# Reading a nanobody interface with an archaeal WGR domain-containing protein

The target is a WGR domain-containing protein from Archaea.

Target sequence: MKSSRKVGRRDEAMMNKKDEEMKKQVIFMYSTVHLLKKDKIRFYYALKGRDGKTGIVKRYQVEQLGRTVLFVEEKYAKEVHDFLNYWKCKYTTKEVFLKE

Starting nanobody, numbered sequentially rather than by an antibody scheme: QVQLVETGGGLVQPGGSLRLSCTASGFKINKYVMNWVRQAPGKGLEWLSLISVKKGKMSYADSVKGRFTISRDNAKNTLYLQMNSLQPDDTAVYFCARFAMVDSDNDFMPFDHWGQGTQVTVSS

Predicted structure:
Amino acid sequence: MKSSRKVGRRDEAMMNKKDEEMKKQVIFMYSTVHLLKKDKIRFYYALKGRDGKTGIVKRYQVEQLGRTVLFVEEKYAKEVHDFLNYWKCKYTTKEVFLKE
Amino acid sequence: QVQLVETGGGLVQPGGSLRLSCTASGFKINKYVMNWVRQAPGKGLEWLSLISVKKGKMSYADSVKGRFTISRDNAKNTLYLQMNSLQPDDTAVYFCARFAMVDSDNDFMPFDHWGQGTQVTVSS
Repeated sequence: MKSSRKVGRRDEAMMNKKDEEMKKQVIFMYSTVHLLKKDKIRFYYALKGRDGKTGIVKRYQVEQLGRTVLFVEEKYAKEVHDFLNYWKCKYTTKEVFLKE
Repeated sequence: QVQLVETGGGLVQPGGSLRLSCTASGFKINKYVMNWVRQAPGKGLEWLSLISVKKGKMSYADSVKGRFTISRDNAKNTLYLQMNSLQPDDTAVYFCARFAMVDSDNDFMPFDHWGQGTQVTVSS
């Protein structure tokens, strides 16, 4: 994923709005109803990793907000898209802004 | 039994402010990701904001960032939405909703409970 031309980036906005910008995140809401039980288990291990080192949630700092809801920084959204598409999940996304 | 009750809606002029409340019963509000969503007349649901469990992270849709603030009061088991700089396009029924944490047969409904909603009307 790349917002490639400018500085990552929205330098066309007013400076005050840039200073108030919250980090962009993406919420994914997906379905696994199409998967057989054994494939749901495989999906879960691919998502969270059996050993804690290889799952996409650790690799891309994905947070699970609910049983079928993922929350990730925009820069890693493509990786979650690719993961859900590989498993042929139907899903919707919502671009959101985190305020700390 | 789980229940969510929204209050605080009403009629306001453009540029005005309202504070919505959502009182929960049957569960502790800080144990779930809580959300505000709205439905404008003749339109689908629009997600607005959430507050997460562990770190209390607050996230907002682009349409409301900078104008709306989500918060909670764990002692009162109540979720709030402070809405400032209201515009006519903010006219809608507003709901608080809880993300599901356990499996169900309806994966496309990520909310397992929400209230009856409270009407907000922004009109000159």

All structures and effects on binding here are computed predictions, plausible but never measured.

## Position 107 in CDR3 and position 59 in CDR2

The predicted outcome of changing the binder's Asp107 to Leu is a gain in binding. The aspartate lies against target Ser31 and Val33 and hydrogen-bonds to the backbone of Thr32 and Val33. The leucine settles elsewhere, against target Tyr30, Lys90, Tyr91 and Thr92, with a backbone hydrogen bond to Thr92. Aromatic rings and the carbon stretch of a lysine can accommodate a nonpolar side chain, which may explain the gain. Nearby, binder Met109 replaces Pro110 against target Met29, and binder Ala100 loses its backbone hydrogen bond to target Arg67. This variant becomes the incumbent, the design that the next changes build on and are compared with.

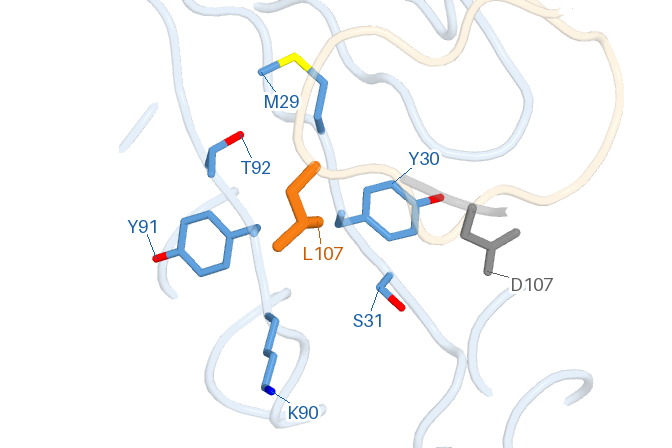
Asp107 to Leu, with the old binder laid onto the new pose, showing the old side chain in gray, the new one in orange and target residues including Tyr30, Lys90, Tyr91 and Thr92 in blue. The close-ups each come from a single predicted structure, whose polar contacts are dashed; the discussion ignores those that don't recur across predictions.

The Ser59 to Arg variant is predicted to bind much less strongly. The small binder serine sits against target Phe71 and Val96, whereas with arginine the nanobody cannot be placed reliably. A long, charged side chain likely fits poorly against this hydrophobic surface, and Ser59 stays.

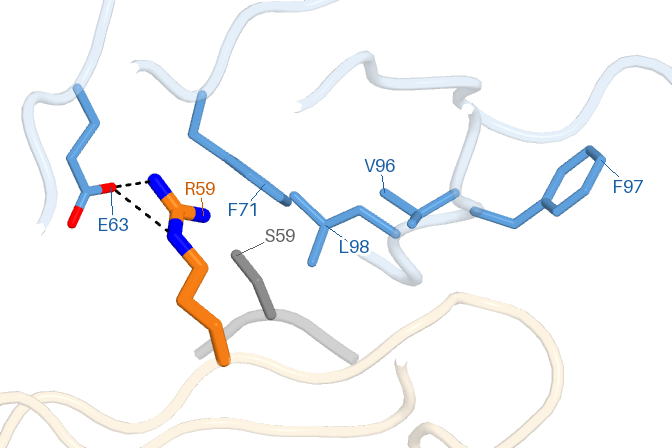
Ser59 to Arg, near target Phe71, Val96, Phe97 and Leu98.

## Along the CDR3 loop

Changing Leu107 to Glu is predicted to weaken binding greatly. The leucine's fit against target Tyr30 and Lys90 through Thr92 gives way to an uncertain complex. Although target Lys90 might seem a natural partner for an acid, the result suggests that nonpolar packing matters more here.

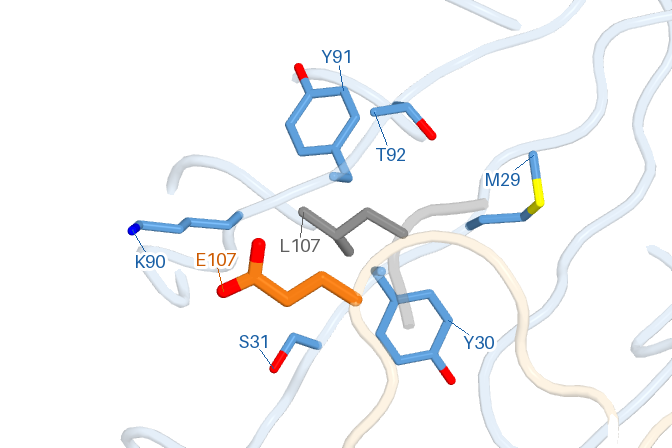
Leu107 to Glu, beside target Tyr30, Lys90, Tyr91 and Thr92.

The Phe108 to Leu variant's predicted affinity sinks far below the incumbent's. The binder phenylalanine only grazes target Met29, yet the leucine variant has no dependable binding position. Direct contacts do not explain so large a loss; the ring may help hold CDR3 in shape.

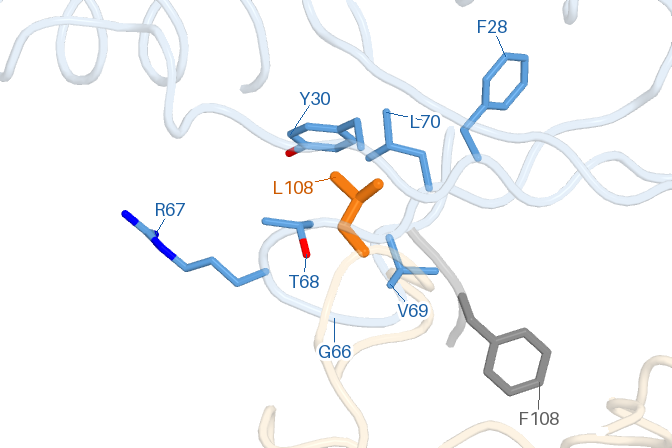
Phe108 to Leu, laid onto the incumbent's pose, with target Phe28, Tyr30 and Gly66 through Leu70.

The Asp103 to Ser variant's modelled binding falls far short of the incumbent's. Binder Asp103 forms salt bridges with target Lys40 and Arg67 and also leans against Arg67. With serine, no convincing complex emerges. A hydroxyl can make hydrogen bonds, but it lacks the negative charge that seems to suit this basic patch.

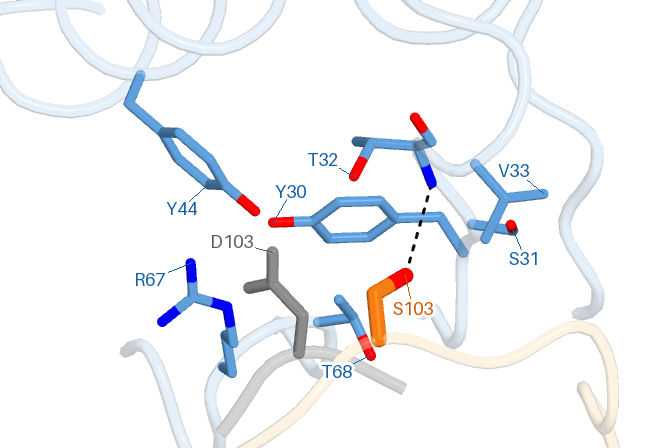
Asp103 to Ser, near target Thr32, Tyr44, Arg67 and Thr68.

The expected outcome of Asp103 to Tyr is a large loss of binding. The charge pairing with target Lys40 and Arg67 is again removed, and the nanobody's placement becomes unreliable. Since small and large neutral residues both fare badly, lost charge is a simpler explanation than size alone.

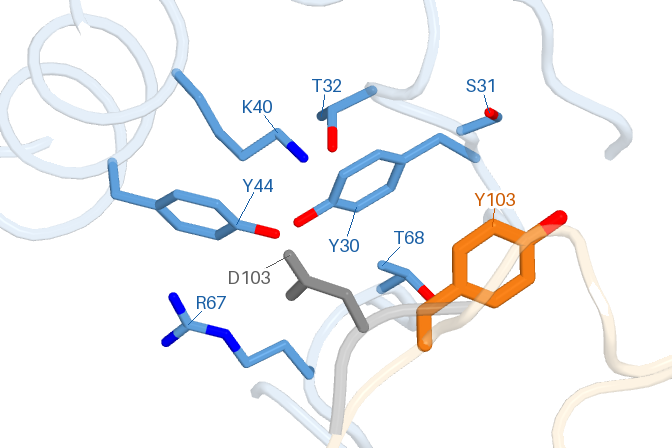
Asp103 to Tyr, laid onto the incumbent's pose, with target Lys40, Tyr44 and Arg67.

The Pro110 to Glu variant is expected to bind far more weakly. In the incumbent, the binder proline rests on target Val69; with glutamate, the complex is too uncertain to inspect. The change puts a charge beside a nonpolar residue and frees a backbone that proline restrains, and either could be costly.

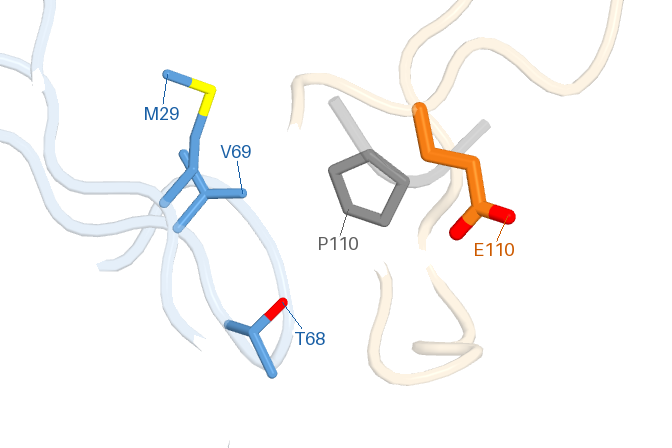
Pro110 to Glu, with target Met29, Thr68 and Val69.

## Around target Leu65 and Arg67

Changing Ser52 to Gly sharply weakens predicted binding. This CDR2 serine makes only glancing contact with target Glu63 and Leu65, but the glycine variant finds no reliable position on the target. Those light contacts do not account for the result, though glycine's flexibility might unsettle the loop.

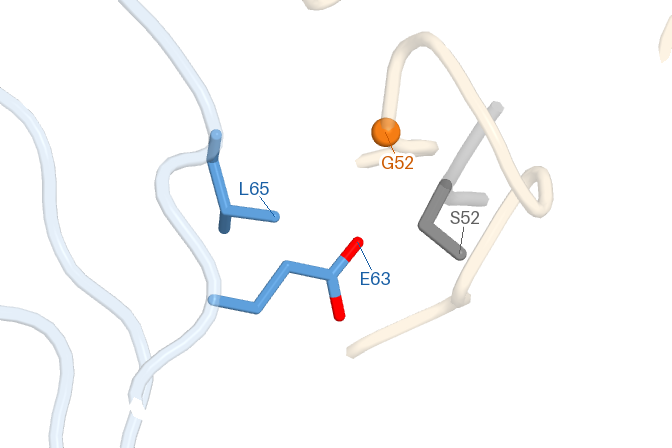
Ser52 to Gly, beside target Glu63 and Leu65.

The Phe99 to Ser variant's computed affinity drops far below the incumbent's. Binder Phe99, near the start of CDR3, presses against target Leu65. Serine is too small and polar to cover a leucine as an aromatic ring does, which may be why the variant yields no trustworthy complex.

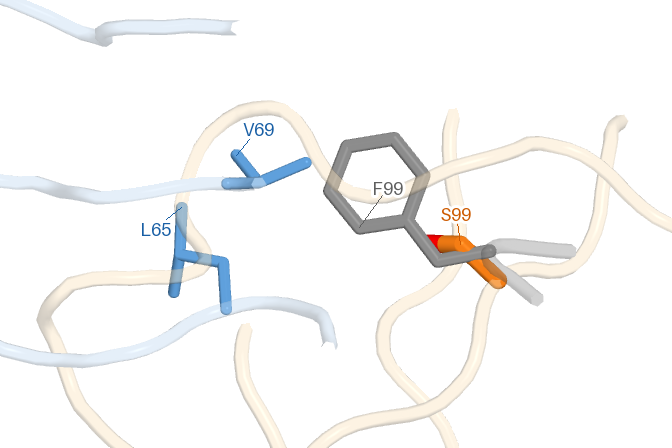
Phe99 to Ser, laid onto the incumbent's pose, with target Leu65 and Val69.

In predicted binding, the Met101 to Ser variant underperforms the incumbent. Both side chains merely brush target Arg67, so the differences lie elsewhere. Binder Asp103 loses its salt bridge and packing with target Arg67, instead hydrogen-bonding to Thr32 and touching Thr68. Binder Pro110 gains contact with target Met29, while binder Tyr60 leaves target Met22. Met101 may therefore help position its CDR3 neighbors, and it is kept.

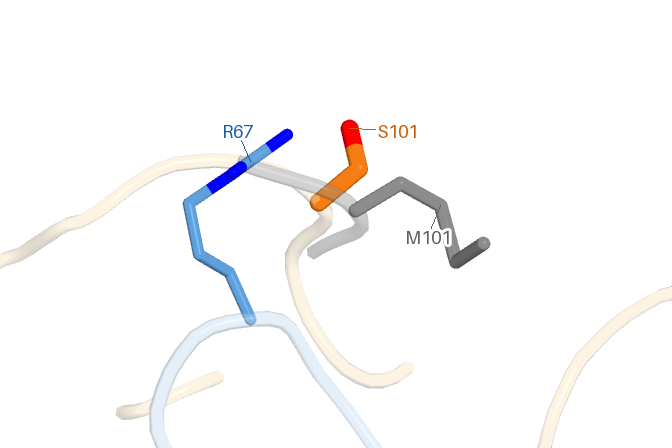
Met101 to Ser, next to target Arg67.

## Charged partners in CDR2 and CDR3

The computed outcome of Lys57 to Arg is a gain in binding. Both versions of this CDR2 residue form a salt bridge with target Glu63 and lie against Phe71 and Leu98. Arginine's broad, flat charged group may suit that mixed surface better, but the local contacts do not show why.

In CDR3, binder Ala100 regains its backbone hydrogen bond to target Arg67, binder Leu107 reaches target Ser31, and binder Phe108 meets target Thr92. Packing is lost between binder Asp103 and target Arg67, and between binder Met109 and target Met29. Arg57 joins Leu107 in the incumbent.

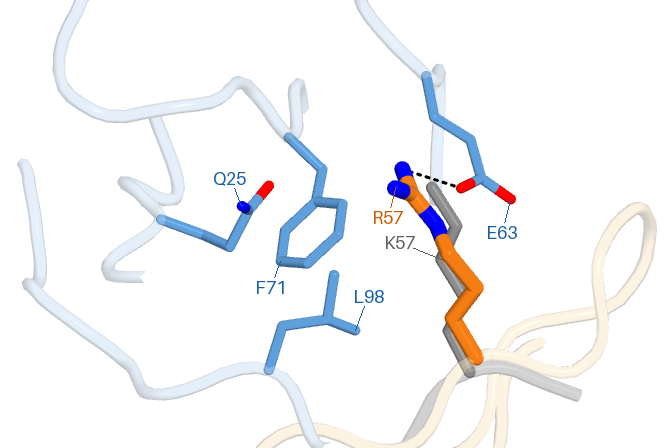
Lys57 to Arg, with target Gln25, Glu63, Phe71 and Leu98.

The Asp103 to Pro variant is predicted to bind less strongly. The binder aspartate has salt bridges to target Lys40 and Arg67 and a hydrogen bond to Tyr44, whereas proline simply rests against Arg67. Binder Met109 returns to target Met29, and binder Phe108 leaves target Thr92. The loss again points to the value of the carboxylate. It is milder than with serine or tyrosine, although those were made in a different incumbent.

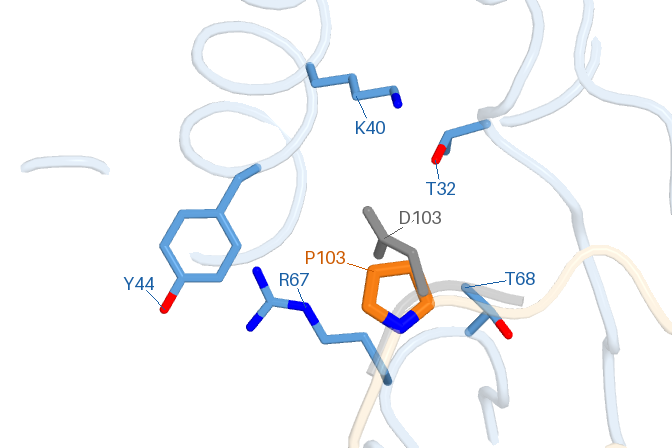
Asp103 to Pro, among target Lys40, Tyr44 and Arg67.

## Against the target's strands

Changing Phe99 to Asn is expected to weaken binding severely. In this incumbent the binder's ring covers target Leu65 and Val69, and with asparagine no clear binding arrangement remains. Like serine, asparagine is polar and smaller than phenylalanine, supporting the idea that this patch needs a large hydrophobic partner.

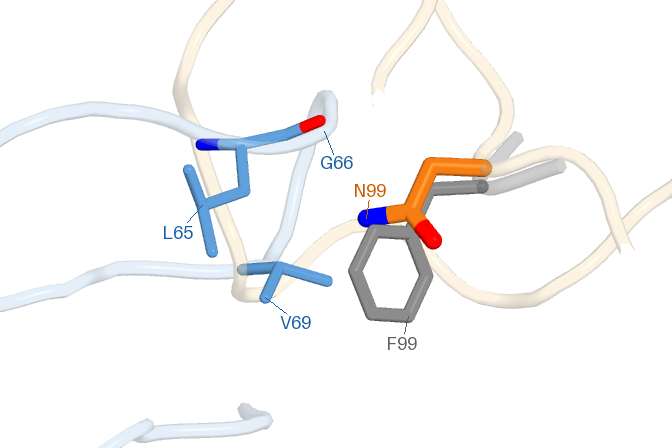
Phe99 to Asn, laid onto the incumbent's pose, with target Leu65, Gly66 and Val69.

The Met58 to Phe variant's predicted affinity rises above the incumbent's. Either residue at this CDR2 position makes a backbone-to-backbone hydrogen bond with target Lys99, so no direct contact of the ring explains the gain. Around it, binder Lys54 now touches target Glu63, and binder Arg57 adds a salt bridge to target Glu100. Binder Leu50, Ser59 and Tyr60 lose their packing against target Leu65, Val96 and Met22, respectively. The ring may shift how CDR2 sits, and Phe58 is carried forward.

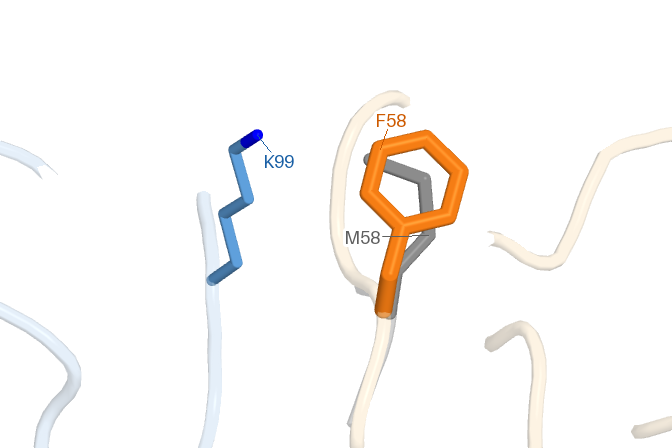
Met58 to Phe, alongside target Lys99.

The Leu107 to Asp variant's computed binding trails the incumbent's. The binder leucine contacts target Tyr30, Ser31 and Lys90 through Thr92, while the restored aspartate keeps no consistent hold on the target. Binder Asp103 also loses its links to target Lys40 and Tyr44, and binder Asp105 its hydrogen bond to target Ser31. New packing of binder Leu50 on target Leu65 and binder Phe108 on target Lys90 apparently cannot compensate. Leucine, which may anchor the surrounding loop, stays.

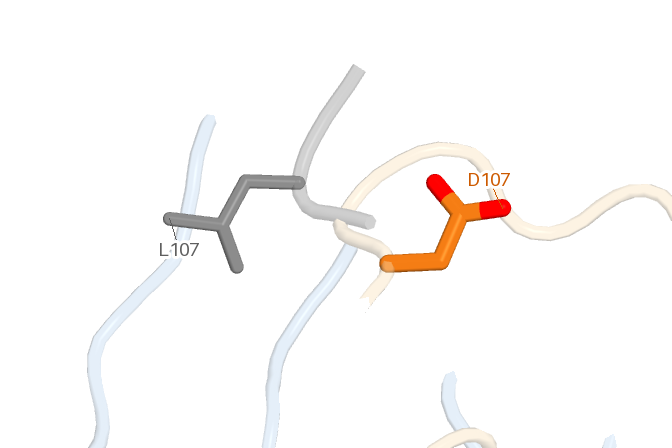
Leu107 to Asp, with the old binder laid onto the new pose and no target residue close enough to draw.

## CDR2 beside target Glu63 and Leu65

The predicted outcome of Leu50 to Ala is no real change in binding. The binder leucine only skims target Ile27 and Leu65, and alanine makes no persistent contact. Such marginal packing seems to contribute little. The incumbent keeps Leu50.

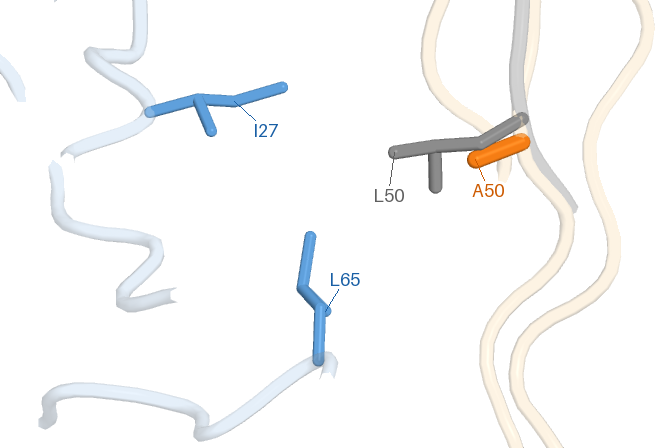
Leu50 to Ala, near target Ile27 and Leu65.

The Ser52 to Ala variant is expected to bind much less strongly. In this incumbent the binder serine hydrogen-bonds to target Glu63, and with alanine the complex becomes uncertain. Alanine removes the hydroxyl without adding glycine's flexibility, so the hydroxyl is the likelier common factor. Because the bond to Glu63 is absent from the incumbent used for the glycine change, the hydroxyl may also support CDR2 itself.

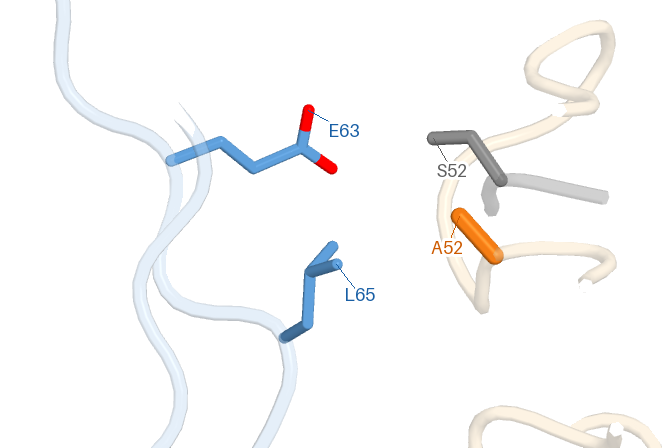
Ser52 to Ala, beside target Glu63 and Leu65.

## The whole interface

The best design overall carries Lys57 to Arg, Met58 to Phe and Asp107 to Leu. It is predicted to bind far better than the start, with a confidently modelled interface.

Final sequence: QVQLVETGGGLVQPGGSLRLSCTASGFKINKYVMNWVRQAPGKGLEWLSLISVKKGRFSYADSVKGRFTISRDNAKNTLYLQMNSLQPDDTAVYFCARFAMVDSDNLFMPFDHWGQGTQVTVSS

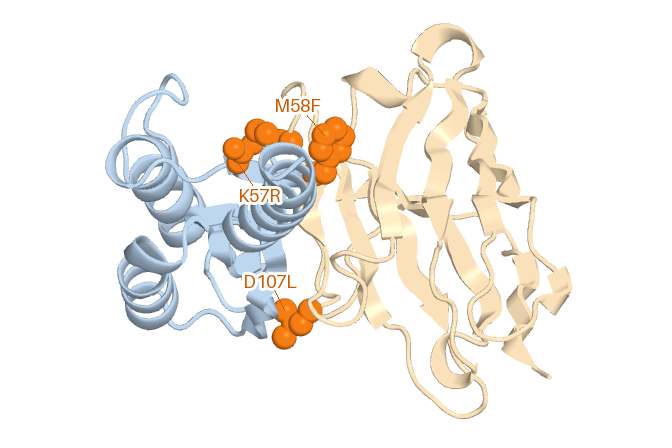
The final complex, with the target in pale blue, the binder in pale orange and the changed side chains Arg57, Phe58 and Leu107 as orange spheres.

In CDR3, the predictions favor a large hydrophobic residue at 99 over target Leu65 and Val69, aspartate at 103 facing target Lys40, Tyr44 and Arg67, and leucine at 107 against target Tyr30 and Lys90 through Thr92. They also favor keeping binder Pro110 against target Val69, along with binder Met101 and Phe108, which matter more than their light contacts suggest.

In CDR2, they favor serine's hydroxyl at 52 near target Glu63, arginine at 57 for target Glu63 and Glu100, phenylalanine at 58, and a small residue at 59 against target Phe71. Position 50 tolerates alanine. Backbone hydrogen bonds from binder Phe58 and Tyr60 to target Lys99 and Phe97 extend the modelled interface, as does packing by binder Trp47, though Trp47 and Tyr60 are not varied.

The changes to avoid, by these predictions, are acids at binder positions 107 and 110, a long charged residue at 59, smaller polar residues at 99, and removal of the charge at 103, the ring at 108 or the hydroxyl at 52.